The starting design is a 65-residue minibinder with strands and a helix, and modelling finds no reliable position for it on its target, an NTR domain-containing protein from Dreissena polymorpha. All structures and effects here are computed predictions, untested by experiment.

Target: MKAFVFSVLFVSVLGRCECCTCVVRPILVQGCASDFIIKTKVKSELRDPADPEDFNGFYYKINKPSYSNIYKFNYLSDVSSANKARVYTSGSTAACGVYLEEGKTYILSGSVNKEKQRMETNSCSSWVEETSQISPESQQLLMQFQQETVECPQEN

Starting design: DFYIEIKTYLKKDENGDYYFEIIANYYKDGKKERESPDLEVKKGEDAEKAAKFLLKVFLREILRR

A model of the two together, with the target as the first chain:
Amino acid sequence: MKAFVFSVLFVSVLGRCECCTCVVRPILVQGCASDFIIKTKVKSELRDPADPEDFNGFYYKINKPSYSNIYKFNYLSDVSSANKARVYTSGSTAACGVYLEEGKTYILSGSVNKEKQRMETNSCSSWVEETSQISPESQQLLMQFQQETVECPQEN
Amino acid sequence: DFYIEIKTYLKKDENGDYYFEIIANYYKDGKKERESPDLEVKKGEDAEKAAKFLLKVFLREILRR
């Protein structure tokens, strides 16, 4: 009797753990679609939004990226000074929020929200890679993005 | 007529290490029309390339519309 209950519970838990469903895309495609690609150290745990109705307003404090830590940055003027030291995401992985560990350094990509003047990232479309485990492919792509020699696929 | 002014500011981080912030200002007819975002240039970074990058980003913004 208890074994049947555990079996059903396992199936339910597995379904819940995968509720953020998205198409996996190559790092090249993710970088090409991104407004920014930076290298930065995470300085905080995930923090609550100032506006509780801003569901994507959770954020990590980060090191403000310096020149050599910027591989791509469109709309840099559209990010407020205060928000250059933050990256915003959703409050849970179920809502495609990104988990980052305080004290670790990441390659991080995402979009600029011009209305809210901030960097946003999510688990579906963003390149998120801890630099201590960065692949040779990722290193080469970073150089191509920084030198603007990357060949981005066109949509058909 | 117009010109762009590059300003550098010497700053100190929380560890006591010095770095530069660079800012570009766009002047038209003797009047400041726009200021770029600041860009940090830390020890060991290439300041000439950083300034060129900032100018590129800023010029793209100025020429937008």

Mutations are always in the binder. Each variant is compared with the parent sequence, the best design so far.

## Variant 1: position 61

What does E61->D do in the helix? Predicted affinity is essentially unchanged. The side chain shortens and keeps its charge, but neither version docks reliably, so the parent sequence stays.

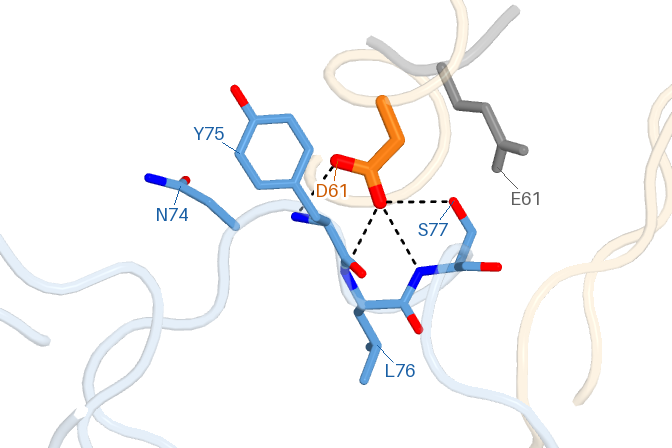
E61->D beside target N74, Y75, L76 and S77, with the old side chain gray, the new one orange and target residues blue. Each close-up shows one of several predicted models, with close polar atoms joined by dashes; the text counts only contacts that most of the models share.

## Variant 2: positions 21 and 50

How does E21->Y + A50->G fare? The modelled interface is no better or worse. An aromatic ring on the second strand and a methyl removed from the helix leave the placement uncertain, and neither is kept.

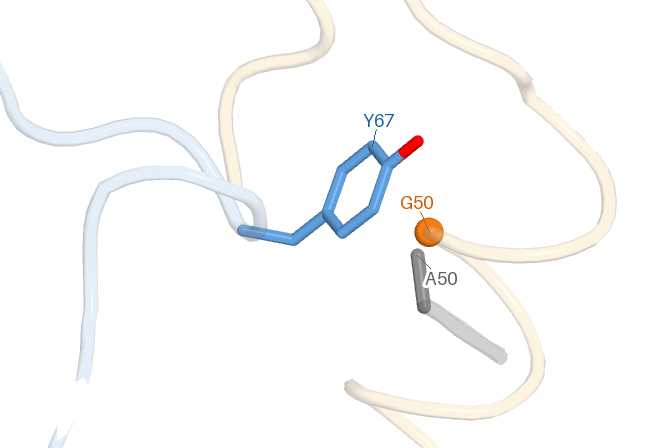
A50->G with target Y67.

## Variant 3: positions 14 and 57

Does E14->A + V57->I matter? It is expected to make little difference. Removing a loop charge and enlarging a hydrophobic helix residue yields no settled pose, so the parent sequence stands.

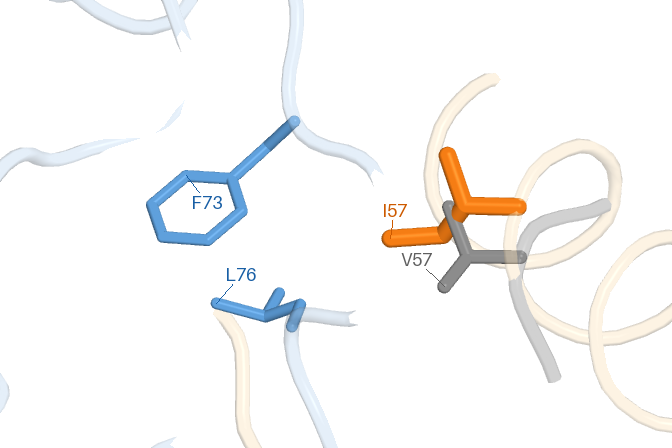
V57->I with target F73 and L76.

## Variant 4: positions 45 and 60

What follows from E45->R + R60->Y? Predicted affinity decreases, and the pair is dropped. A loop charge reverses and a helix charge disappears, but without a dependable pose, contacts cannot explain the loss.

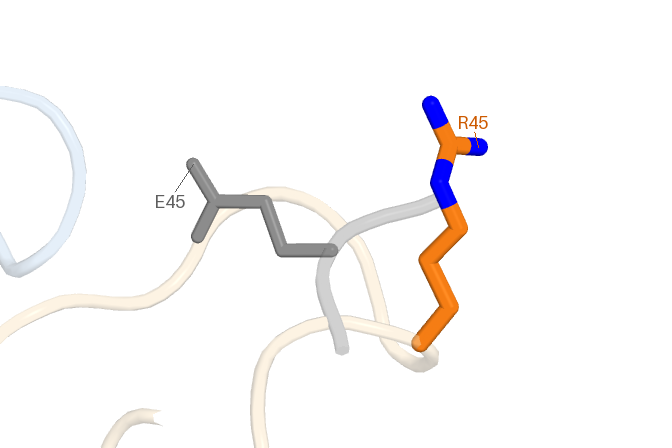
E45->R, with the old binder superimposed on the new pose and no target residue near enough to draw.

## Variant 5: positions 40 and 49

What about E40->N + K49->W? This is expected to hurt and is discarded. The third strand loses an acid and the helix trades a lysine for a bulky ring. Docking remains uncertain, as does the cause.

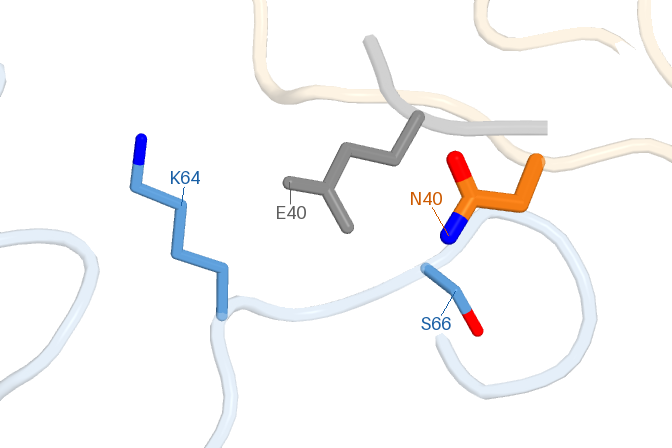
E40->N with target K64 and S66.

## Variant 6: positions 14 and 53

How does the design take E14->Q + F53->L? The modelled interface deteriorates, so the parent sequence remains. A loop acid becomes an amide and the helix loses an aromatic ring, with no trustworthy contacts to interpret.

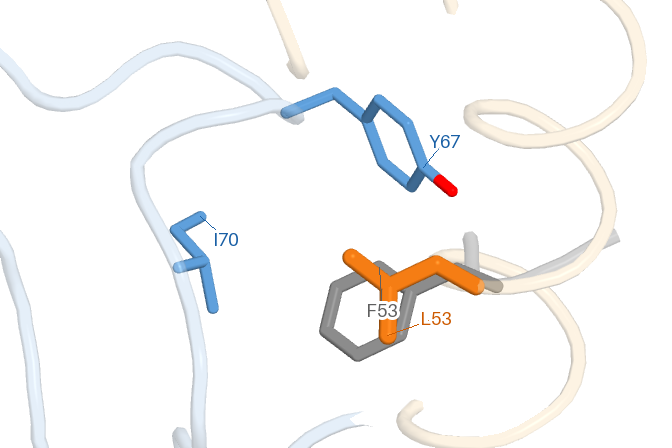
F53->L with target Y67 and I70.

## Variant 7: positions 9 and 40

What happens with Y9->F + E40->L? The modelled interface improves, and this becomes the parent sequence. The binder now settles into a defined pose. On its third strand, L40 rests against target S66 and forms a backbone-to-backbone hydrogen bond with target Y67. F9, on the first strand, makes no lasting contact with the target. That suggests L40 matters more, though the mutations are not separated and a backbone bond does not require leucine.

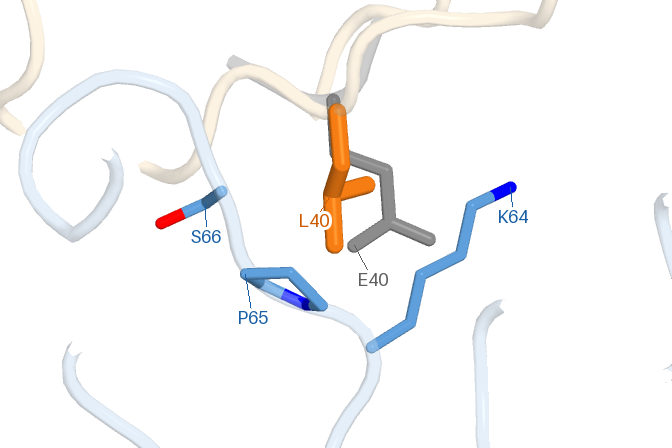
E40->L with target K64, P65 and S66.

## Variant 8: positions 40 and 50

What is the effect of L40->E + A50->G? It is expected to reduce affinity and is not kept. In the parent sequence, L40 meets target S66 and Y67, while A50 lays its methyl against Y67. The variant loses its defined pose. Glycine removes that methyl and may loosen the helix, but either mutation could be responsible.

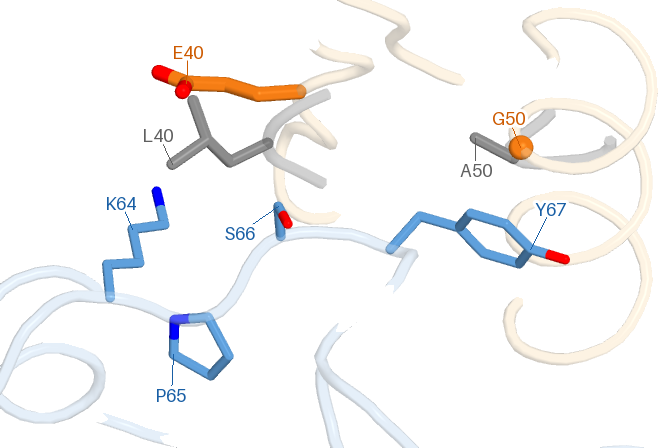
L40->E + A50->G with target K64, P65, S66 and Y67.

## Variant 9: position 37

What does P37->V do on the third strand? Predicted affinity increases sharply, and the mutation is carried forward. Proline lies against target L76, S77 and K84; valine keeps L76 and S77. Binder D38 switches its salt bridge from target K64 to K84, and binder Y19 gains a hydrogen bond to K64. Valine favors strands and restores the backbone NH that proline lacks, so it probably seats this strand better while still offering L76 a nonpolar partner.

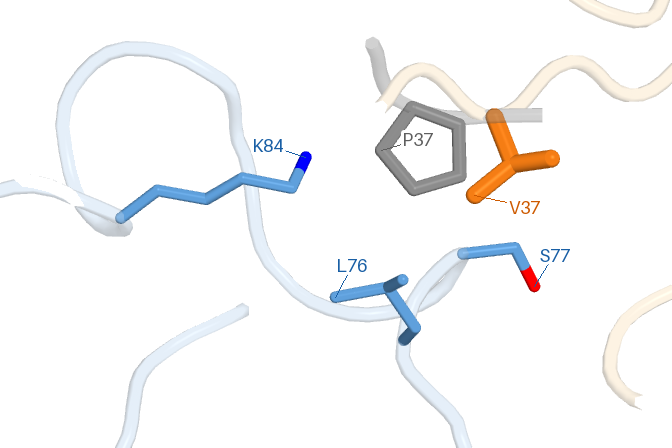
P37->V with target L76, S77 and K84.

## Variant 10: position 61

How does E61->D fare in this parent sequence? It is expected to enhance affinity, and is adopted. Both acids lie against target Y75 and hydrogen-bond to the backbone of Y75 and L76. Hydrogen bonds from residue 61 to target S77 and from binder Y19 to target K64 disappear, so the contacts do not explain the gain. Perhaps the shorter, less flexible acid fits this backbone better. The same mutation was neutral in variant 1, before the binder had a stable pose.

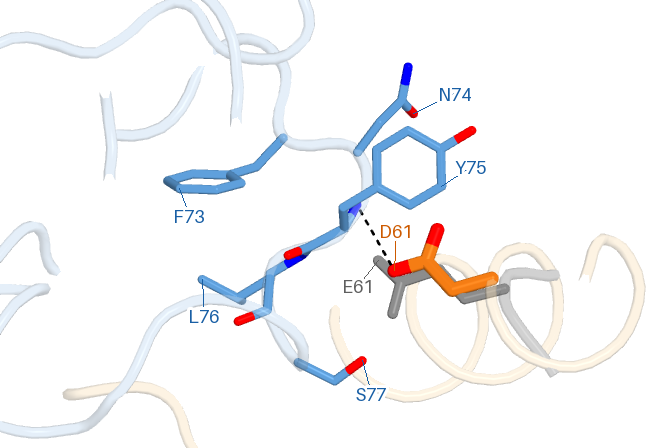
E61->D with target F73, N74, Y75, L76 and S77.

## Variant 11: positions 27 and 42

What comes of Y27->E + K42->E? The pair is expected to help, and both enter the parent sequence. Position 27, on the second strand, has no persistent target contact either way, and loop position 42 stays against target S66. Elsewhere, binder D38 gains a hydrogen bond to target S81 and binder R64 settles against target N74, while L40 loses its backbone bond to target Y67. The added negative charge may suit the target's lysines, but neither mutation can be credited alone.

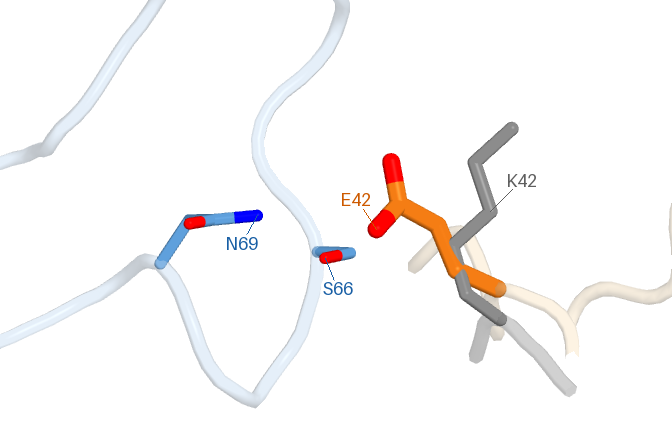
K42->E with target S66 and N69.

## Variant 12: positions 40 and 61

Where does L40->E + D61->E lead? Predicted affinity decreases steeply, and the pair is rejected. Residue 40 still touches target K64. By now D61 hydrogen-bonds to S77 and to the backbone of Y75, L76 and S77 on the target; glutamate keeps only the L76 bond and its contact with Y75. Binder R64 also lets go of target N74, and binder R65 loses its hydrogen bond to S77. The longer acid may displace the helix end, consistent with variant 10, although L40->E could contribute.

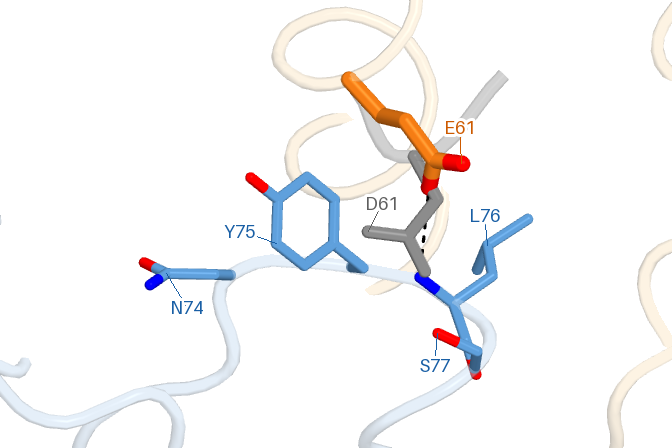
D61->E with target N74, Y75, L76 and S77.

## Variant 13: position 40

What does L40->D do alone? Predicted affinity holds about level, so leucine stays. Aspartate lies against target K64 as leucine does, without a salt bridge, and binder L39 gains contact with target I70. Negative charge here is apparently tolerated.

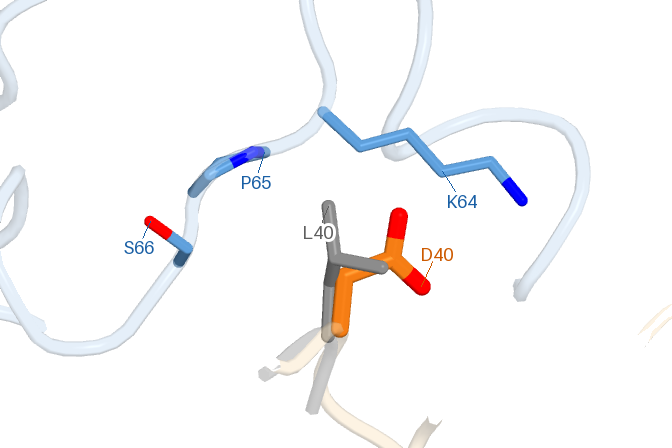
L40->D with target K64, P65 and S66.

## Variant 14: positions 60 and 65

How does R60->L + R65->L turn out? The modelled interface deteriorates badly, and the arginines stay. In the helix, R60 forms a salt bridge with target E148; terminal R65 forms one with target D78 and hydrogen-bonds to S77. Neither leucine holds on to the target. Binder R64 also loses target N74 and L39 loses target S66, which the return of L40's backbone bond to Y67 does not offset. These target acids seem to need positive partners, though each arginine's share is unknown.

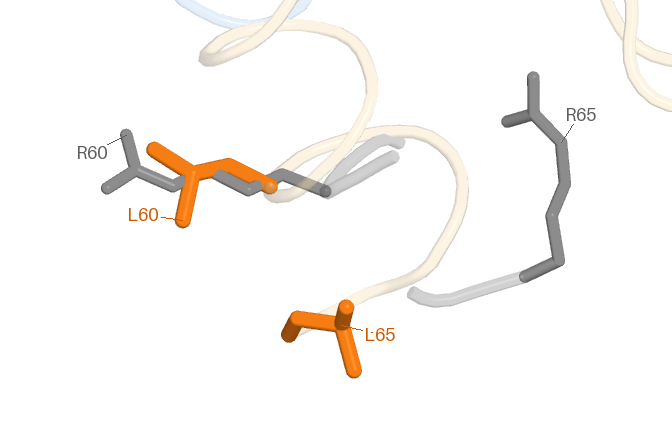
R60->L + R65->L, with the old binder superimposed on the new pose and no target residue near enough to draw.

## Variant 15: position 40

Does L40->S change the picture? The expected effect is negligible, and the parent sequence stands. Leucine leans on target K64, whereas serine only grazes K64 through Y67. Binder L39 picks up target I70, and D61 rests against target S77. A large hydrophobic side chain appears unnecessary at 40 in this background.

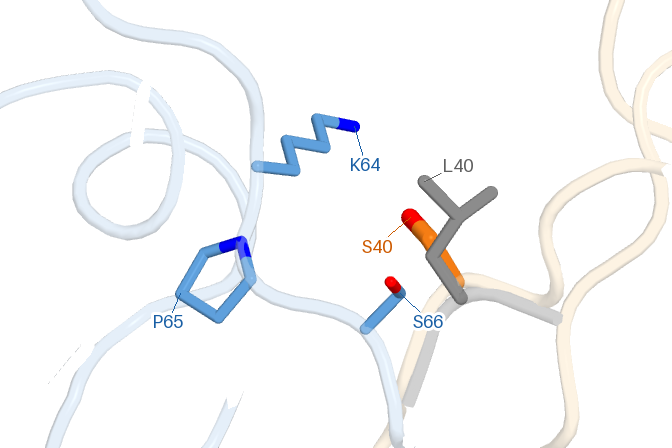
L40->S with target K64, P65 and S66.

## Variant 16: position 38

What does D38->R bring to the third strand? It is expected to hurt, so aspartate remains. The hydrogen bond to target S81 and salt bridge to K84 give way to a backbone hydrogen bond with target N83. Contacts shift more widely: binder V37 and F58 leave target S77 and L39 leaves S66, while V37 reaches V79, F53 reaches F73 and L40 regains its Y67 bond. Placing a positive charge near target K84 likely unsettles the strand.

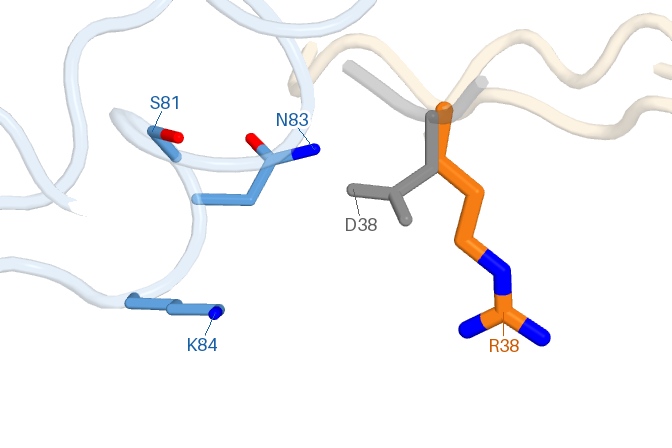
D38->R with target S81, N83 and K84.

## Variant 17: positions 42 and 53

What results from E42->D + F53->T? Predicted affinity decreases, and neither is kept. The shorter acid at 42 only brushes target S66. In the helix, F53 covers target Y67 and I70, but threonine reaches just Y67. Binder L39 picks up I70, while binder E45 loses its bond to the target Y67 backbone and its packing against S68. Reduced hydrophobic cover and a looser loop are both plausible causes.

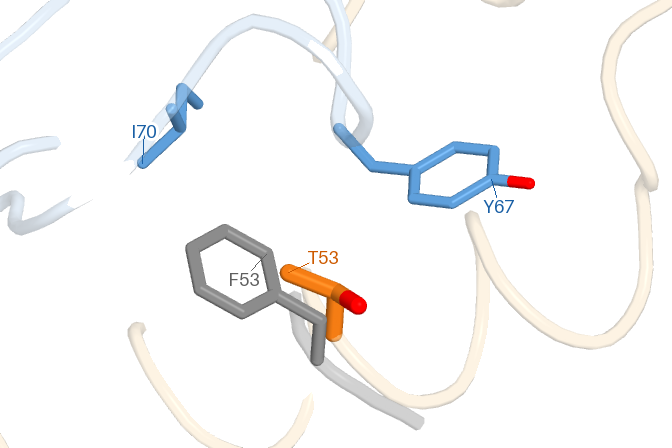
F53->T with target Y67 and I70.

## The best design

Variant 11 is the best overall, carrying Y9->F + Y27->E + P37->V + E40->L + K42->E + E61->D. Its modelled interface is confident and far better than the start's.

Final sequence: DFYIEIKTFLKKDENGDYYFEIIANYEKDGKKERESVDLLVEKGEDAEKAAKFLLKVFLRDILRR

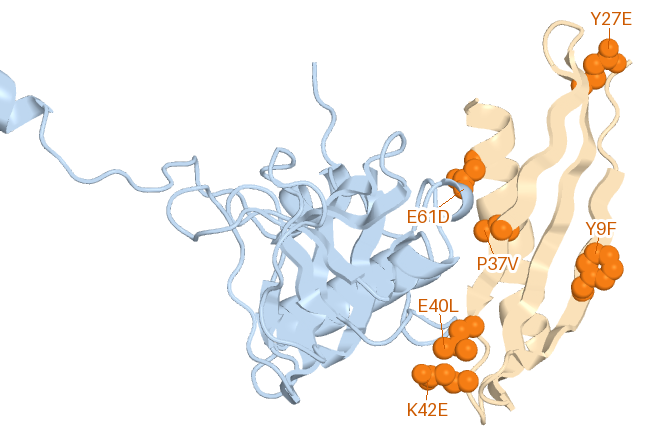
The whole final complex, with the target pale blue, the binder pale orange and side chains that differ from the start as orange spheres.

## What this target wants

On the binder's third strand, the predictions favor valine over proline at 37, against target L76 and S77, and an acid at 38 for target S81 and K84. Position 40 accepts leucine, aspartate or serine.

Around the helix end, they favor a short acid at 61 for the target's Y75 to S77 backbone, with basic residues nearby: binder K56 and R60 for target E148, R64 for N74, and R65 for D78.

At the target's S66 to I70 loop, the favored design offers nonpolar surface from L39, A50 and F53, with E42 against S66 and hydrogen bonds from E45. Support here comes from contacts and paired mutations, so it is less certain.

The predictions argue against arginine at 38, glutamate at 61 once the binder is docked, replacing R60 and R65 together with leucine, and shrinking 42 and 53 together.